Biochemist: The target is an archaeal protein adenylyltransferase.

Target sequence: MIKRDIVLGRLDELLPELKKNYKVKEIGLFGSVARNEYKTGSDIDFLVEFEKGADLFDLAALGIFLEDEFESKVDIISKRAVRDELKSRIFSEVVYAHA

Starting minibinder: SLSPEEVQKIIKEVVEIALAPFGTGENLFMEEYPGGYDEQIEYAEKQLSADKGNSEESKFRRRLLIRVIEILKKLKNQ

All structures and binding changes here are computed predictions, not laboratory measurements.

How does the binder edit V15W rank against the starting design?

Structural biologist: Level with it in predicted binding. Valine and tryptophan both rest against the target's F57 from helix 1, so the larger ring finds no new partner. V15 stays.

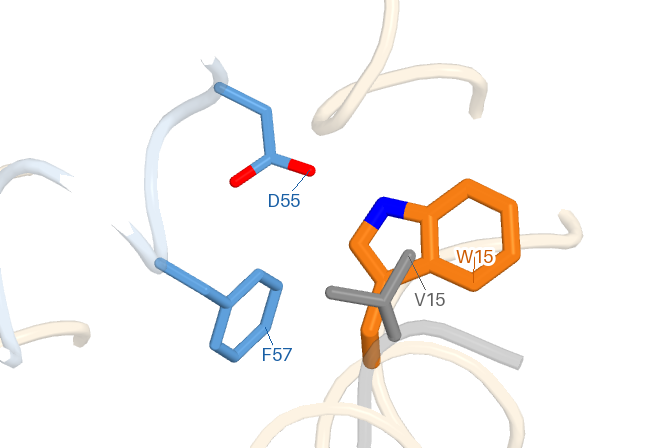
V15W beside target D55 and F57, with the old side chain gray, the new one orange and target residues blue. These views use one predicted model apiece and draw its polar contacts as dashes; the text goes by what most predictions agree on, which may be fewer bonds.

Biochemist: If the binder carries P4E, does it bind more strongly?

Structural biologist: No, predicted binding stays about the same. In helix 1, proline only grazes target N21. Glutamate hydrogen-bonds to N21 but approaches the target's negatively charged E17, so gain and repulsion may cancel. P4 stays.

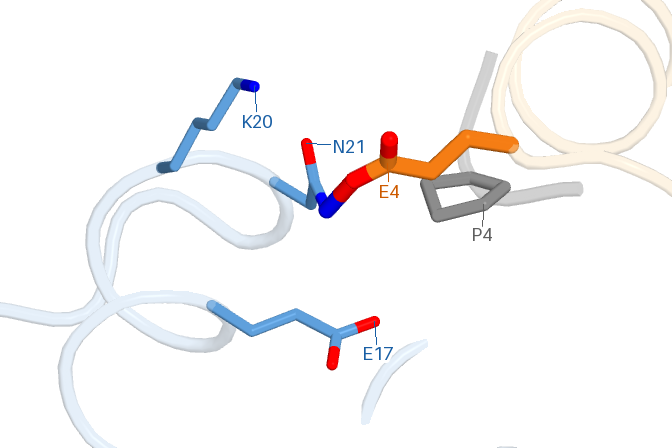
P4E with target E17, K20 and N21.

Biochemist: What does L19F do to affinity?

Structural biologist: Predicted affinity increases. Both side chains contact target F57 from helix 1, but an aromatic ring may fit against that phenylalanine better than leucine does. F19 enters the working design.

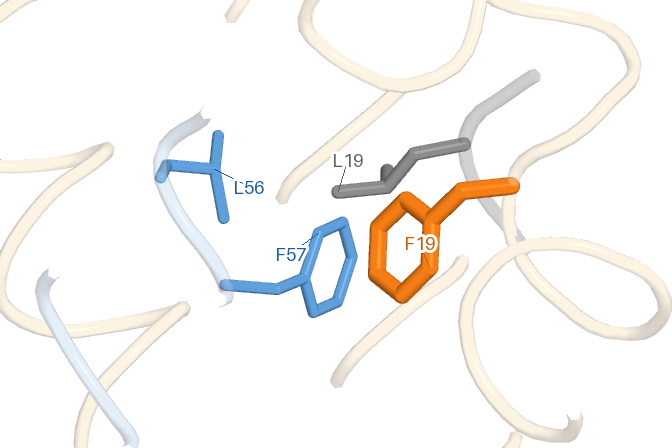
L19F with target L56 and F57.

Biochemist: Where does V68A rank against the working design?

Structural biologist: Level with it, as modelled. Alanine keeps valine's contacts from helix 3 to target L56 and F57. Binder I11 gains F57 and binder I71 gains L56, while binder F29 loses target R80. The edit is not carried forward from this step.

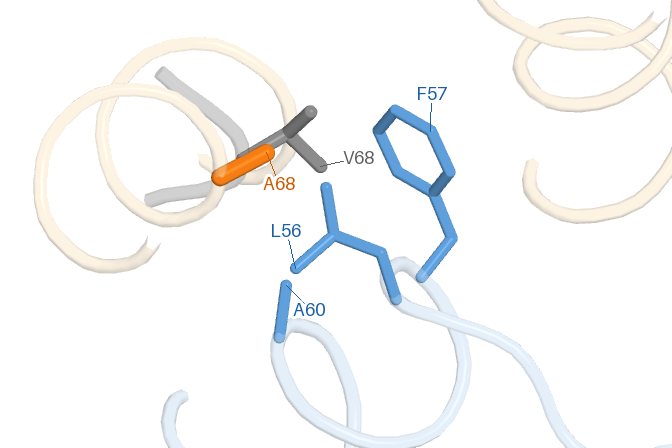
V68A with target L56, F57 and A60.

Biochemist: Would R67E strengthen binding?

Structural biologist: No, binding is predicted to weaken greatly. This helix 3 arginine lies over the target's A60 and G63, forms a salt bridge with its E67 and hydrogen-bonds to its V74 backbone. Glutamate cannot donate that bond and would face a like charge. That is an inference, since the variant cannot be reliably placed on the target. R67 stays.

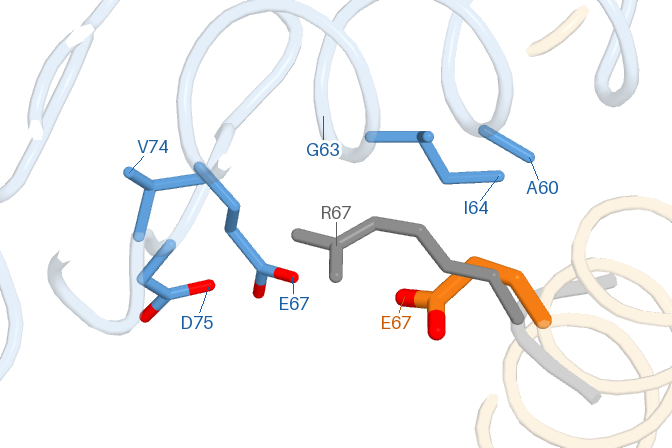
R67E with target A60, G63, E67 and V74.

Biochemist: How does L64K affect affinity?

Structural biologist: Computed affinity falls sharply. From helix 3, leucine nestles among target F57, A60, A61 and I64. The lysine variant has no dependable bound structure, but burying a charge in that nonpolar patch is probably costly. L64 is retained.

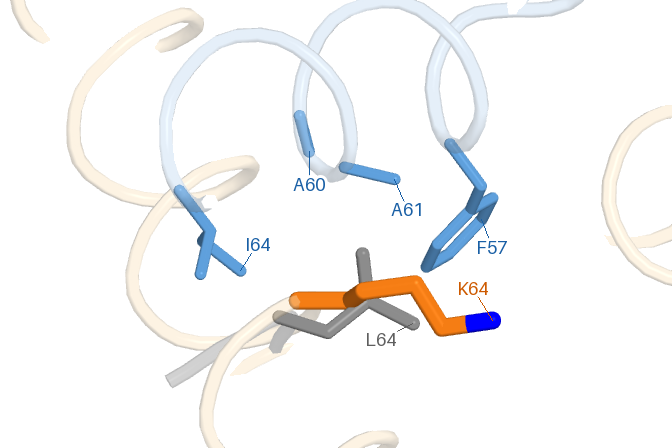
L64K with target F57, A60, A61 and I64.

Biochemist: How do L28Y and L72K together compare with the working design?

Structural biologist: Far below it in predicted binding. The binder's loop residue L28 contacts target D55 and L56, whereas tyrosine only brushes L56. In helix 3, lysine presses against L56, which binder L72 only skims. Binder F29 also shifts from target R80 to D55 and L56. Poorer loop packing or a charge beside leucine could be responsible, but this step cannot separate them. Neither edit is kept.

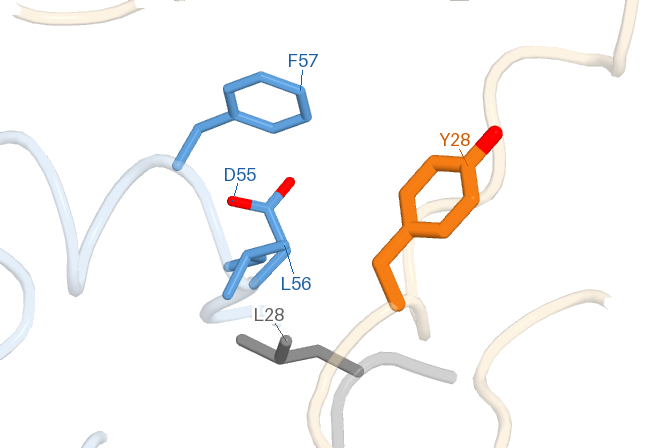
L28Y with target D55, L56 and F57.

Biochemist: Does the binder hold more tightly with R63A?

Structural biologist: No, it is expected to bind much more weakly. Arginine in helix 3 lies against target I64 and forms a salt bridge with target D68. Alanine loses the bridge and hardly reaches I64, which may leave this design's interface poorly supported. R63 stays.

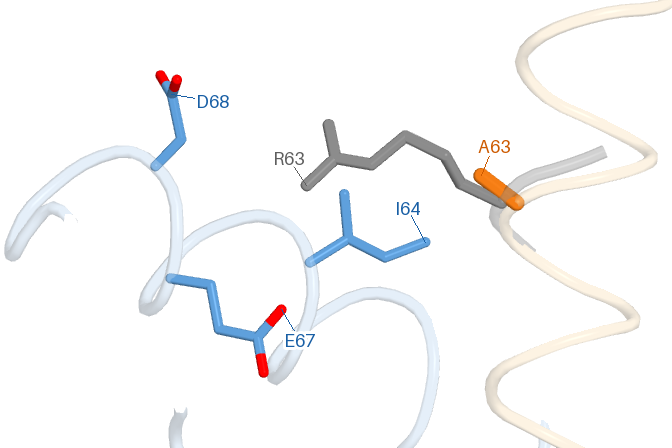
R63A with target I64, E67 and D68.

Biochemist: What is the effect of V15A combined with A44L?

Structural biologist: Predicted affinity rises. Alanine preserves valine's contact with target F57, and leucine in helix 2 just reaches that ring, where A44 has no consistent target contact. Binder I11 also gains F57, although binder L28, F29 and I71 lose target D55, R80 and L59, respectively. The pocket around F57 may fit better, but neither edit can take sole credit. Both join the working design.

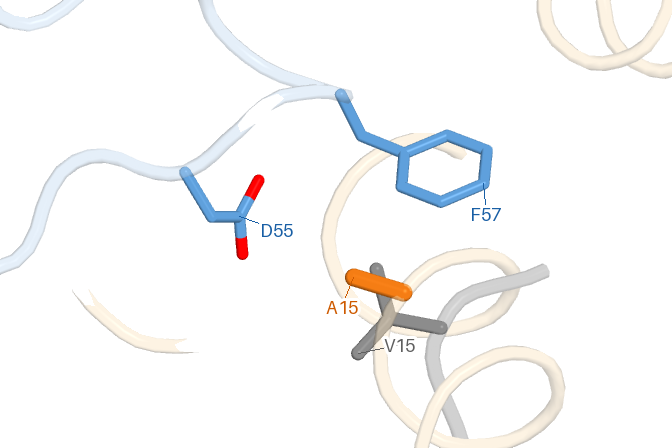
V15A with target D55 and F57.

Biochemist: Where does V7K rank?

Structural biologist: Above the working design in predicted binding, so it is kept. Valine in helix 1 sits against target Y22, while lysine makes only glancing contact. Elsewhere, binder I71 regains target L59. The local contacts do not explain the gain.

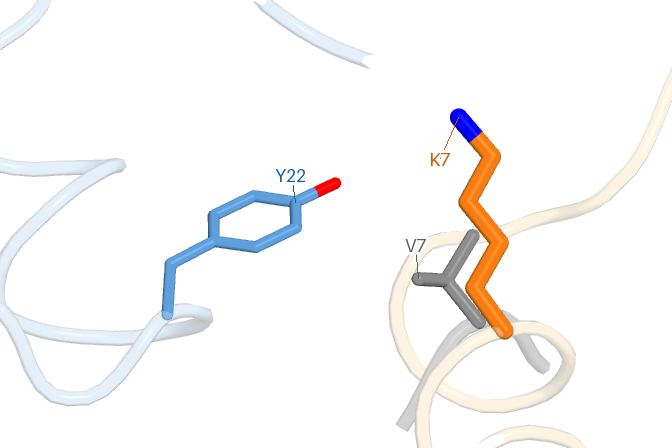
V7K with target Y22.

Biochemist: If the binder carries R67Y, does binding get stronger?

Structural biologist: No, modelled binding is about the same. Tyrosine gives up the salt bridge with target E67, but still covers target A60 and G63 and hydrogen-bonds to the V74 backbone. Packing and a hydrogen-bond donor may therefore matter more here than positive charge. R67 remains.

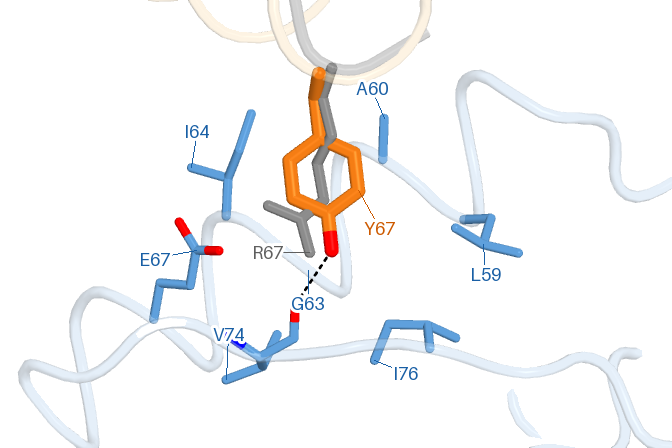
R67Y with target A60, G63, E67 and V74.

Biochemist: How does affinity respond to P4I?

Structural biologist: No discernible change is predicted. Isoleucine settles against target N21 and Y22, where proline only grazes N21, but binder Q8 loses its packing against N21. This looks like an even trade, and P4 stays.

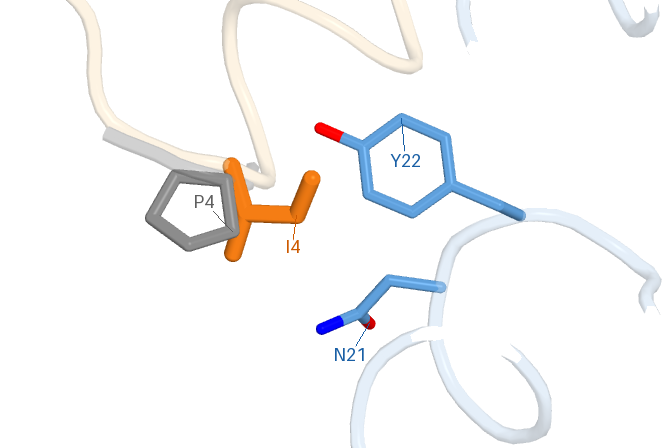
P4I with target N21 and Y22.

Biochemist: How does F29Y with L72I rank?

Structural biologist: Level with the working design in the predictions. The binder's loop residue F29 contacts target A54, D55 and R80, while tyrosine contacts G53 and A54. At binder position 72, isoleucine meets target L56 just as leucine does. Packing seems rearranged without net benefit, and neither edit is adopted.

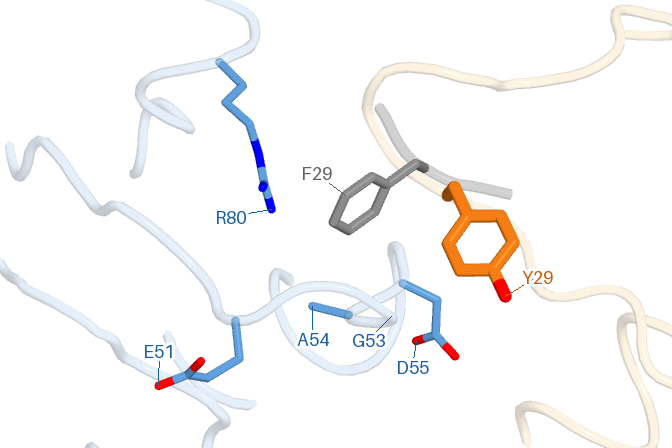
F29Y with target G53, A54, D55 and R80.

Biochemist: Would V68A strengthen binding in the current working design?

Structural biologist: Yes, binding is predicted to strengthen. Alanine again keeps valine's contacts with target L56 and F57, but now binder M30 gains target R80, binder L44 settles onto F57, and binder I71 gains target A60. The same edit is neutral before V15A, A44L and V7K are present, so the smaller side chain may allow closer packing only in these altered surroundings. A68 is carried forward.

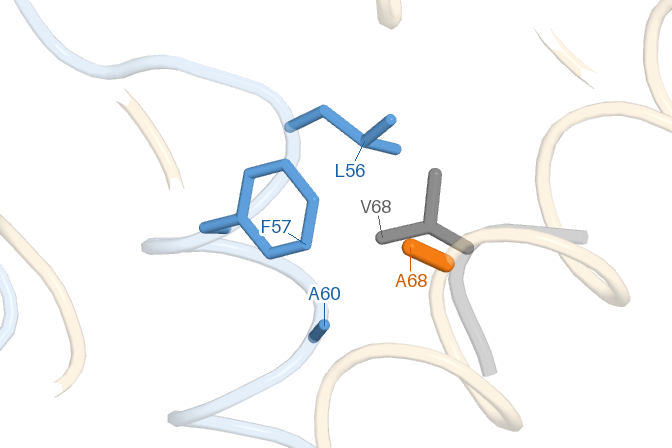
V68A with target L56, F57 and A60.

Biochemist: What does L28I do to affinity?

Structural biologist: Computed affinity is essentially unchanged. In this working design, loop residue L28 has no persistent target contact. Isoleucine reaches target L56, but binder M30 loses target R80, perhaps offsetting the gain. L28 stays.

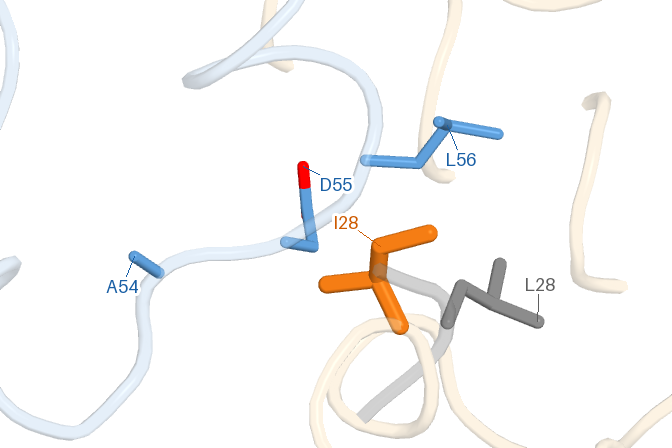
L28I with target A54, D55 and L56.

Biochemist: Where does R63S stand against the working design?

Structural biologist: Level with it in predicted binding. Serine loses the salt bridge with target D68 and scarcely touches target I64, much like alanine. The bridge is thus not always needed, and these contacts do not explain why alanine fares so much worse. The intervening edits may make the loss tolerable, or serine's polarity may help. R63 stays.

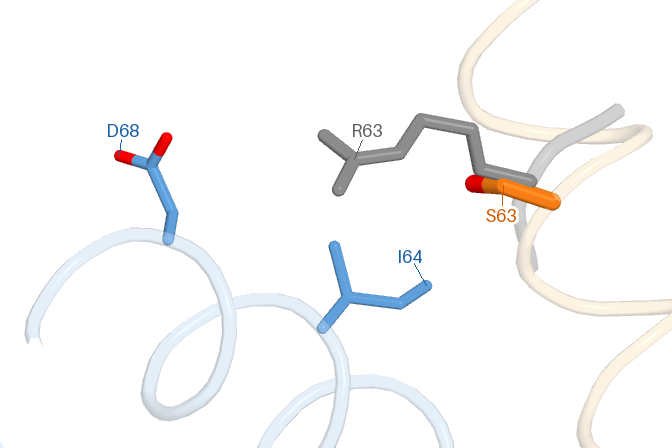
R63S with target I64 and D68.

Biochemist: Which design is best overall?

Structural biologist: The one carrying V7K, V15A, L19F, A44L and V68A. It is predicted to bind far better than the start, and its interface is modelled with confidence.

Its sequence: SLSPEEKQKIIKEVAEIAFAPFGTGENLFMEEYPGGYDEQIEYLEKQLSADKGNSEESKFRRRLLIRAIEILKKLKNQ

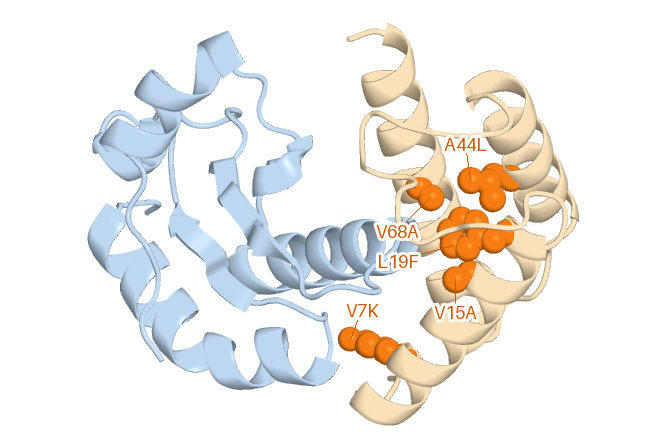
The final complex, with the target pale blue, the binder pale orange and side chains that differ from the start as orange spheres.

Biochemist: What does this target want from a binder?

Structural biologist: The predictions favor a nonpolar surface wrapped around the target helix running from L56 to I64. Target F57 is the centerpiece, surrounded by binder I11, V14, A15, A18, F19, L44, L65 and A68. An aromatic ring is favored at binder position 19, as is alanine at 15 paired with leucine at 44. In the design carrying those and K7, alanine is also favored at 68. Binder L64, I71 and L72 extend the nonpolar face, while F29 and M30 add packing from the loop.

Among the polar contacts, binder position 67 suits a large side chain that can cover target A60 and G63 and donate a hydrogen bond to the V74 backbone, as arginine and tyrosine can. Binder Q8 bonds to the backbone of target N21, and binder R63 and K74 pair with target D68 and D75, though serine is tolerated at 63 in the best design. Lysine is favored at 7 for unclear reasons.

The predictions argue against lysine at binder position 64, glutamate at 67, the L28Y and L72K pair, and alanine at 63 in the setting where it is tried. Added bulk at 15 or extra contacts at 4 and 28 bring no predicted gain, so each new contact should be weighed against what its neighbors lose.